# Side-chain swaps in a nanobody against an HNH motif protein

A lone aspartate is the only acidic residue in a patch otherwise rich in leucines and aromatic rings. The patch, made mostly of loops, belongs to our target, an HNH endonuclease signature motif containing protein from Geodermatophilaceae. The binder is a nanobody of 120 residues.

Target sequence: MEVGHRQPTAKVRDAVLNRDGRCRYPDCERVASLDLDHIRPWRDDRPAAGQSAAENLQSLCREHHRAKHQLRWEVRMQPDGSIVWRNNLLDITATTRPGG

Starting nanobody: EVQLVESGGGLVQPGGSLRLSCTTSTSLFPNFTMGWYRQAPGKQRELVASITSDGGTNYADSMKGRFTISRDNARNTVFLEMNNLTTEDTAVYYCNAAVQPFRSGLANYWGQGTQVTVSS

Here is the predicted structure of the unmutated complex.
Amino acid sequence: MEVGHRQPTAKVRDAVLNRDGRCRYPDCERVASLDLDHIRPWRDDRPAAGQSAAENLQSLCREHHRAKHQLRWEVRMQPDGSIVWRNNLLDITATTRPGG
Amino acid sequence: EVQLVESGGGLVQPGGSLRLSCTTSTSLFPNFTMGWYRQAPGKQRELVASITSDGGTNYADSMKGRFTISRDNARNTVFLEMNNLTTEDTAVYYCNAAVQPFRSGLANYWGQGTQVTVSS
Repeated sequence: MEVGHRQPTAKVRDAVLNRDGRCRYPDCERVASLDLDHIRPWRDDRPAAGQSAAENLQSLCREHHRAKHQLRWEVRMQPDGSIVWRNNLLDITATTRPGG
Repeated sequence: EVQLVESGGGLVQPGGSLRLSCTTSTSLFPNFTMGWYRQAPGKQRELVASITSDGGTNYADSMKGRFTISRDNARNTVFLEMNNLTTEDTAVYYCNAAVQPFRSGLANYWGQGTQVTVSS
């Protein structure tokens, strides 16, 4: 029996990339070669279902995908599709909107 | 919260040497550009030296050849070696940490300063 997978389906990947239009890191305008980032980090102690759904994914370029972890950003998607980036260690907050 | 603690200041005779240290406990230290600034009485604070996260250094022209900035990311510490000191080097020396993760987002932190006095 196959268990749930961390990687999103092709349909979910396409929906997220089309929704975002670009890297969702503040001030980034990269539109190609985007990773899919789990907004809430993947948890092995939770069911796989829902963790790779579109509402828990954002498009980030590789550089900013790394920066999210290296600078310990906290990220949250709002109901209107905006993404709030908060760094409590640096006391910085920024918001990005879908599609630029 | 980012806190910077300077040490190594004090009284030294002209021609002498001092080594300043600045330490922080934050895990973000490797991501900062670190700097030393100084302020003498009646003067504006001025850059002495800076060192980027990848080790690139910059020195004010009057400090070239006498001062060396370095960093130890494993110990979250930046150093300033000061040689051939003159009375003109008397100032409060401040540690600075800065990171700009995106164009509109600057984080900038200062230590309390350490006094360096060059006098006979």

Residues are numbered sequentially along each chain, without an antibody numbering scheme. At the outset, the nanobody's CDR1 loop meets the target's Leu71, Arg72, Leu89 and Leu90, while its CDR3 loop stretches from the target's Leu90 to that aspartate, Asp27.

All structures here, and all gains, losses and ties, are computed rather than measured. Each variant makes one or more swaps in the reference, the best nanobody so far, and is compared with it. Swaps carry forward only when a variant becomes the new reference.

1. Does phenylalanine in place of Val99 make the nanobody a weaker binder? It is predicted to be stronger, in fact. In CDR3, valine rests against the target's Leu90, while the larger ring also reaches the target's Leu71. Bridging these greasy side chains probably outweighs the packing that the binder's Asn31 and Tyr109 give up. This variant becomes the reference.

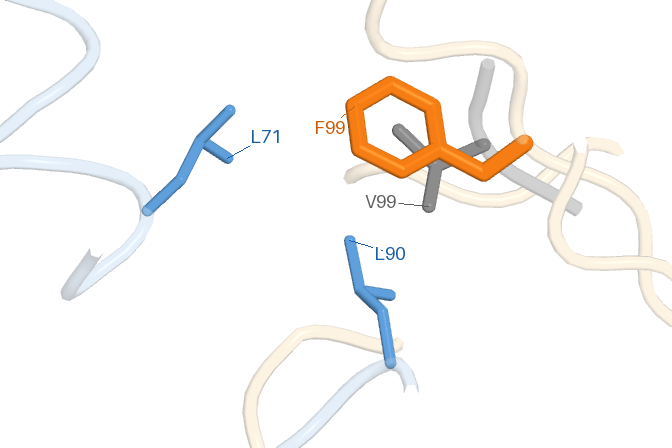
Phenylalanine (orange) in place of Val99 (gray), with the target's Leu71 and Leu90 in blue. These views use one predicted model apiece and draw its polar contacts as dashes; the text follows the consensus of the predictions, so the two can differ.

2. Could isoleucine in place of Leu28 boost affinity? No, predicted binding falls. This CDR1 leucine lies against the target's Leu71, Leu89 and Leu90, and isoleucine, which branches closer to the backbone, loses Leu71. The poorer fit may be the cause, though things also shift at the target's Asp27, which gains a salt bridge to the binder's Arg103 and loses its bond to the Ser104 side chain.

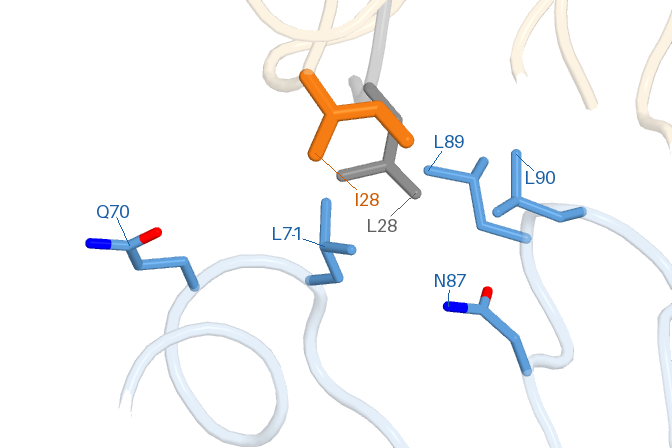
Isoleucine in place of Leu28, beside the target's Leu71, Leu89 and Leu90.

3. What happens with serine in place of Pro30 and alanine in place of Pro101? Modelled binding decreases. Position 30 in CDR1 has no lasting contact with the target either way. In CDR3, Ala101 keeps the backbone hydrogen bond to the target's Tyr25 and the packing against Trp73 but misses Ile92, and the binder's Ser104 stops bonding to the target's Asp27. Prolines restrain loops, so either swap could be loosening a useful shape.

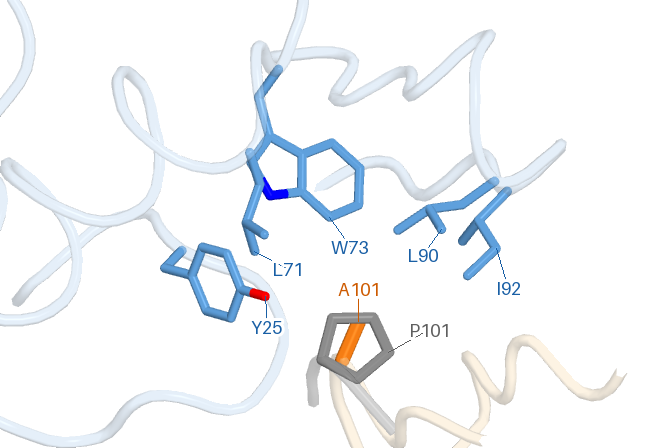
Alanine in place of Pro101, near the target's Tyr25, Trp73 and Ile92.

4. Do glutamine in place of Ser104 and serine in place of Leu106 weaken the binder? Yes, the prediction is weaker binding. Ser104 hydrogen-bonds to the target's Asp27 through both backbone and side chain, whereas the longer glutamine hardly meets it. Position 106, also in CDR3, only grazes the target's Ile92 before and after. The lost bonds, including one between the binder's Pro101 and the target's Tyr25, are a plausible cause, but neither swap is tested alone.

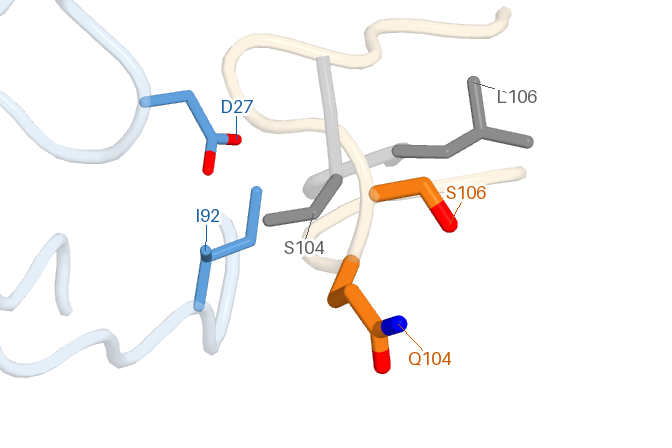
Glutamine in place of Ser104 and serine in place of Leu106, with the target's Asp27 and Ile92.

5. Could tyrosine in place of Leu28, with leucine in place of Phe32, improve binding? No, the pair is expected to reduce it. Tyr28 adds hydrogen bonds to the target's Asn87 and Leu71 backbone, but lacks the old packing against Leu71. Further along CDR1, Leu32 loses the ring's hold on the target's Leu90. The new polar contacts apparently fail to repay the lost packing, though the blame cannot be divided between the swaps.

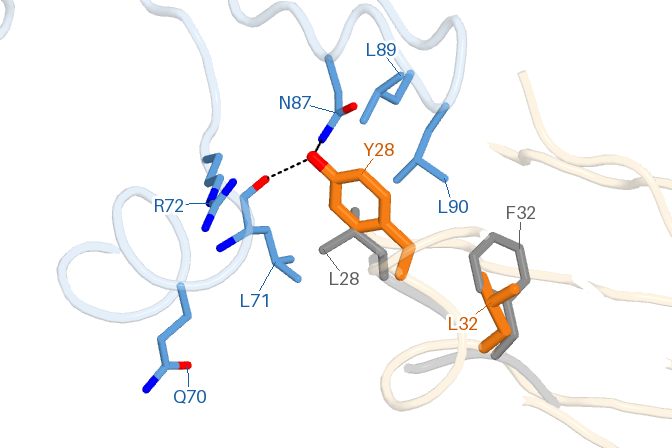
Tyrosine in place of Leu28 and leucine in place of Phe32, near the target's Leu71, Asn87, Leu89 and Leu90.

6. Suppose threonine goes in place of both Asn31 and Ser104: what happens to binding? It is computed to drop. Position 31 in CDR1 still just brushes the target's Leu71. Thr104 keeps a side-chain hydrogen bond to the target's Asp27, but the binder's backbone bonds to that aspartate, from positions 103 and 104, disappear. The binder's Ala107 also leaves the target's Leu90, suggesting that CDR3 sits less snugly.

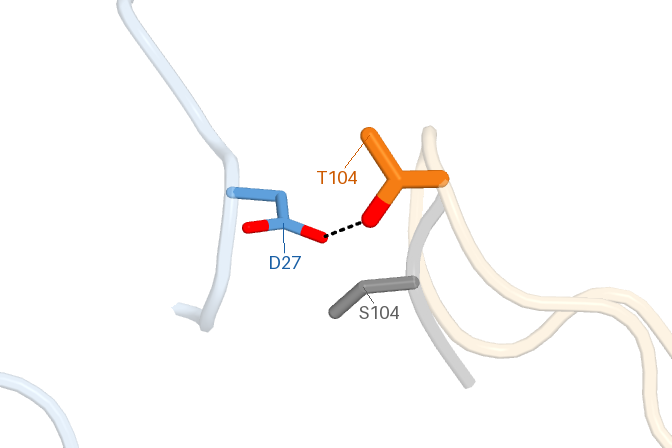
Threonine in place of Ser104, next to the target's Asp27.

7. Is the binder weaker with tyrosine in place of Phe99? Yes, according to the prediction. The ring still touches the target's Leu71 and Leu90, but the binder's Pro101 and Ser104 lose their hydrogen bonds to the target's Tyr25 and Asp27, respectively. Accommodating a hydroxyl beside the leucines may nudge the rest of CDR3 out of position.

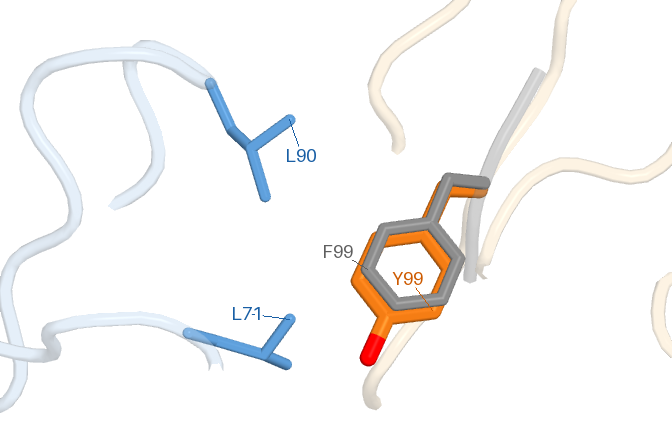
Tyrosine in place of Phe99, with the target's Leu71 and Leu90.

8. Could threonine in place of Ser104, on its own, raise affinity? No, predicted binding stays about level. Threonine offers a hydroxyl at the same reach as serine, and here it preserves the backbone and side-chain bonds to the target's Asp27. Extra packing there and a salt bridge from the binder's Arg103 bring no clear benefit. The drop in variant 6 therefore seems to involve Thr31, alone or in combination.

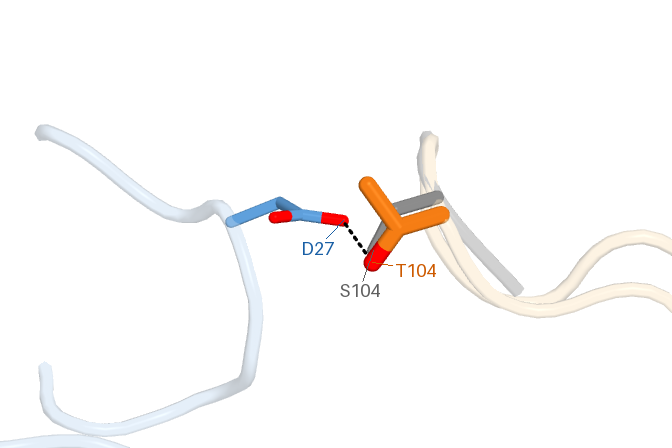
Threonine in place of Ser104, shown with the target's Asp27.

9. What does valine in place of Asn31 do to binding? Computed binding stays put. Both side chains merely skim the target's Leu71, so the more hydrophobic one probably has little surface to bury. The reference keeps its asparagine.

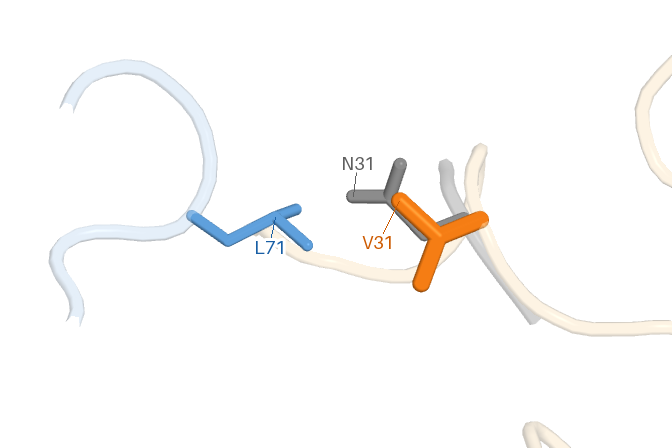
Valine in place of Asn31, near the target's Leu71.

10. Does asparagine in place of Phe32 make for a weaker binder? Yes, modelled affinity falls. The small polar side chain gives up the ring's contact with the target's Leu90, and its neighbors rearrange. The binder's Leu28 comes off the target's Leu89 and Leu90, and its Phe99 comes off Leu71, while its Phe29 moves onto Leu71 and Leu89. Phe32 may thus help organize the whole hydrophobic cluster.

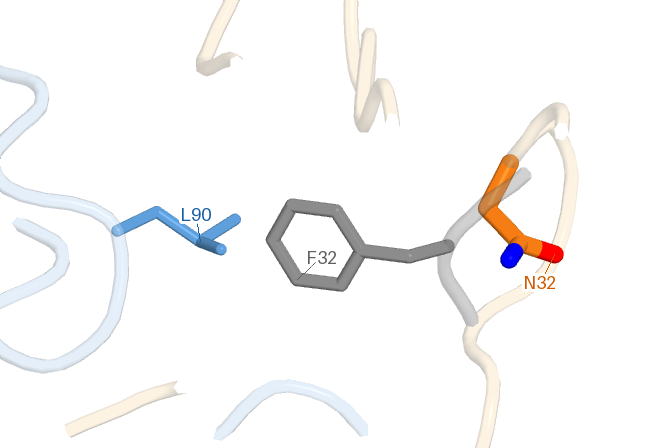
Asparagine in place of Phe32, beside the target's Leu90.

11. Could arginine in place of Gln100 and proline in place of Arg103 boost binding? Yes, they are predicted to. Neither residue at position 100 makes steady contact, and Pro103 stays against the target's Asp27 while losing arginine's backbone hydrogen bond to it. The contacts do not explain the gain. Proline might stiffen CDR3 in a helpful shape, but the credit belongs to the pair, and both swaps enter the reference.

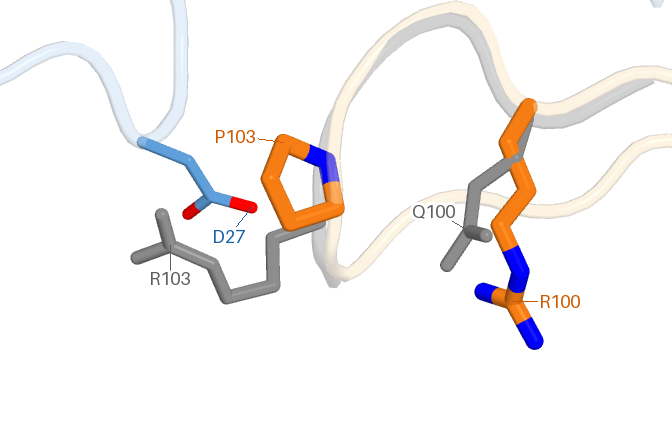
Arginine in place of Gln100 and proline in place of Arg103, with the target's Asp27.

12. What happens when isoleucine goes in place of Phe102? Predicted binding decreases. This CDR3 ring nestles among the target's Tyr25, Pro26, Asp27, Trp73, Ile92 and Ala94. Isoleucine is also hydrophobic but no longer reaches Asp27 or Ala94, which suggests that the spot needs the breadth of an aromatic ring.

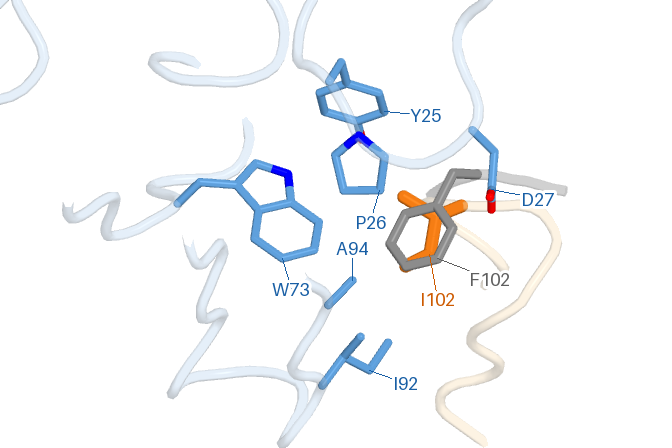
Isoleucine in place of Phe102, among the target's Tyr25, Pro26, Asp27, Trp73, Ile92 and Ala94.

13. Would phenylalanine in place of Gly105 weaken the binder? No, the two are predicted to be roughly equivalent. The CDR3 glycine only flanks the target's Asp27, whereas the ring settles on the target's Ile92. Meanwhile, the binder's Pro101 loses the target's Trp73 and Ile92, and its Ala107 loses Leu90. Gains and losses appear to cancel, and the glycine stays.

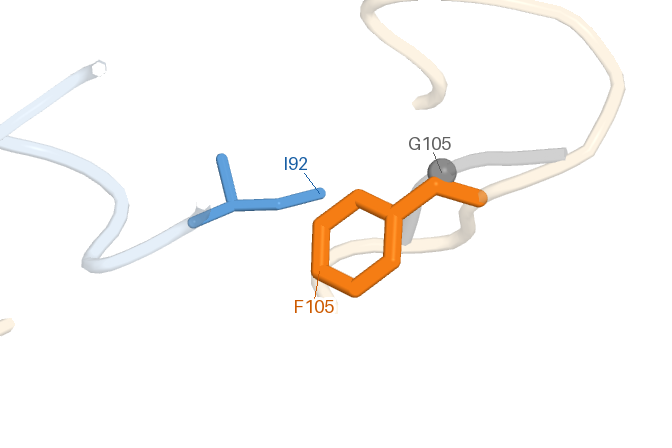
Phenylalanine in place of Gly105, next to the target's Ile92.

14. Could putting valine back in place of Phe99 improve affinity? No, computed binding is reduced. Valine holds the target's Leu90 but falls short of Leu71, and the binder's Pro101 loses a contact with Leu90. The binder's Asn31 returns to Leu71, apparently without making up the difference. This mirrors variant 1 and supports the value of a ring spanning both leucines.

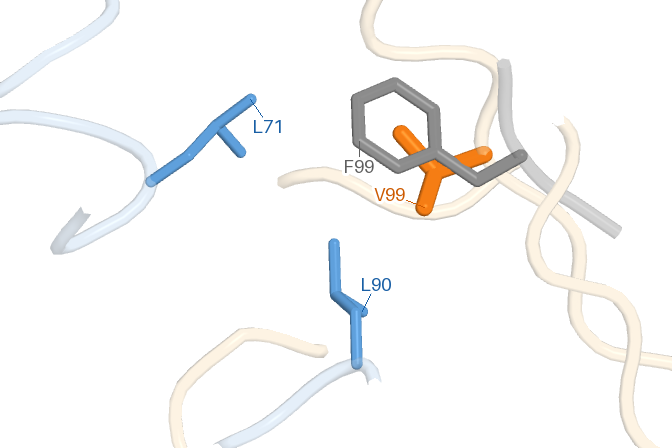
Valine in place of Phe99, with the target's Leu71 and Leu90.

15. What becomes of binding with methionine in place of Phe32 and valine in place of Phe99? It drops steeply in the prediction. Val99 again misses the target's Leu71, and flexible Met32 scarcely reaches the target's Leu90, where the ring used to rest. Valine alone costs less in variant 14, so losing Phe32 probably adds to the damage.

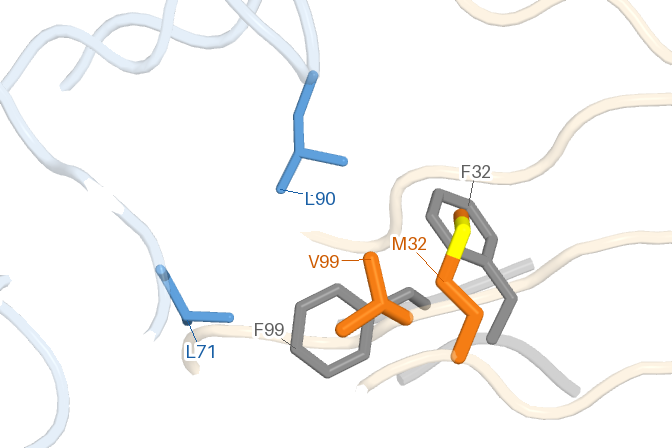
Methionine in place of Phe32 and valine in place of Phe99, near the target's Leu71 and Leu90.

16. Do tyrosine in place of Leu28 and phenylalanine in place of Ala107 give a weaker binder? No, modelled binding is stronger. Tyr28 keeps leucine's contacts with the target's Leu71, Leu89 and Leu90, leans on Arg72, and hydrogen-bonds to Arg72, Asn87 and the Leu71 backbone. In CDR3, position 107 trades the target's Leu90 for Ile92. The binder's Ser27, Phe99 and Tyr109 also gain contacts, while its Pro101 sheds some packing. Tyrosine may fare better than in variant 5 because Phe32 is present, but its effect cannot be separated from that of Phe107. Both swaps join the reference.

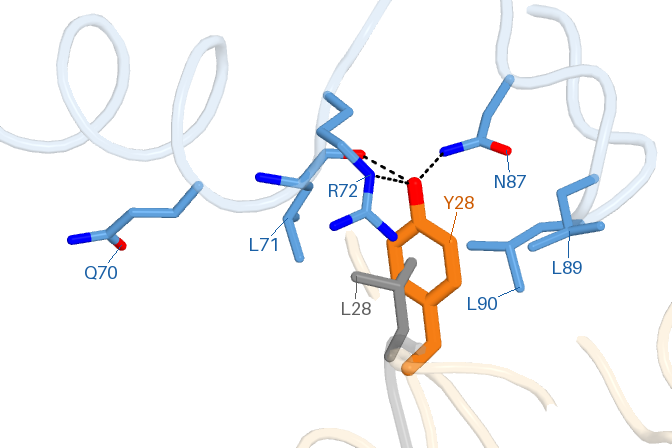
Tyrosine in place of Leu28, among the target's Leu71, Arg72, Asn87, Leu89 and Leu90.

17. Could valine in place of Pro101 and aspartate in place of Ser104 strengthen binding? No, predicted binding is far worse. In the reference, Pro101 engages the target's Tyr25 and Trp73, and Ser104 bonds to the target's Asp27. The variant cannot be placed reliably on the target, so its contacts are unknown. Repulsion between the aspartates and the loss of proline's rigidity are both reasonable guesses.

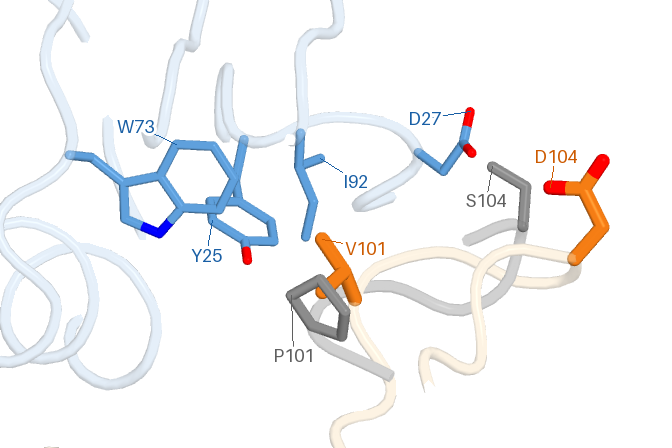
Valine in place of Pro101 and aspartate in place of Ser104, with the target's Tyr25, Asp27, Trp73 and Ile92.

18. What follows from leucine in place of Phe32 and lysine in place of Tyr109? Computed binding decreases sharply. Both original rings press on the target's Leu90, and Tyr109, in CDR3, also hydrogen-bonds to its backbone. Neither replacement keeps a steady contact, and the binder's Ser27 and Tyr28 let go of the target's Arg72. Stripping these rings from Leu90 is a likely cause, even though the binder's Phe107 now touches it, but each swap's share is unknown.

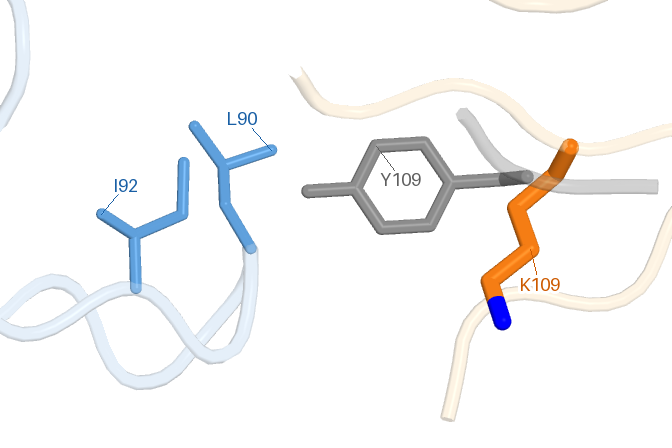
Lysine in place of Tyr109, near the target's Leu90 and Ile92.

The best design overall is variant 16, which is predicted to bind far better than the start and has a confidently modelled interface. It carries tyrosine in place of Leu28, phenylalanine in place of Val99, arginine in place of Gln100, proline in place of Arg103 and phenylalanine in place of Ala107.

Final nanobody: EVQLVESGGGLVQPGGSLRLSCTTSTSYFPNFTMGWYRQAPGKQRELVASITSDGGTNYADSMKGRFTISRDNARNTVFLEMNNLTTEDTAVYYCNAAFRPFPSGLFNYWGQGTQVTVSS

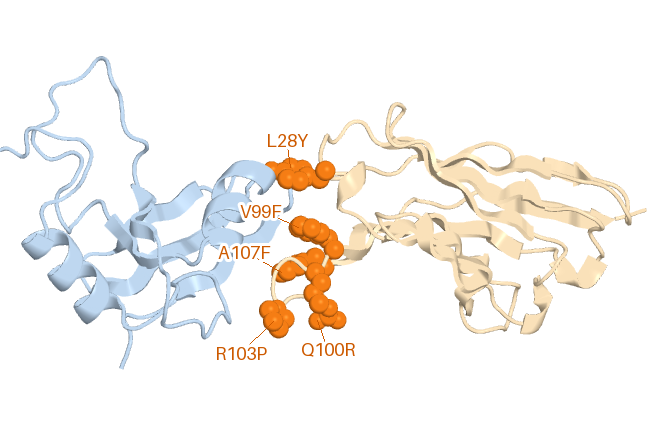
The whole final complex, with the target in pale blue, the binder in pale orange and the side chains that differ from the start as orange spheres.

What does this target want from a binder? The predictions favor aromatic cover for its hydrophobic surface. On the binder, that means Phe99 spanning the target's Leu71 and Leu90, Phe32 and Tyr109 against that same Leu90, and Phe102 filling the space by the target's Tyr25, Trp73 and Ile92. The binder's Tyr28 and Phe107 are favored as a pair, as are its Arg100 and Pro103. Facing the target's Asp27, binder position 104 does best with a small hydroxyl side chain, serine or threonine, with proline retained nearby at 101.

The predictions argue against non-aromatic residues at binder positions 32, 99 and 102, a hydroxyl on the ring at 99, and isoleucine at 28. Glutamine or aspartate at 104, lysine at 109 and replacements for Pro101 are also suspect, though each appears only alongside another swap. Extra hydrophobic bulk, as valine at 31 or phenylalanine at 105, brings no predicted gain.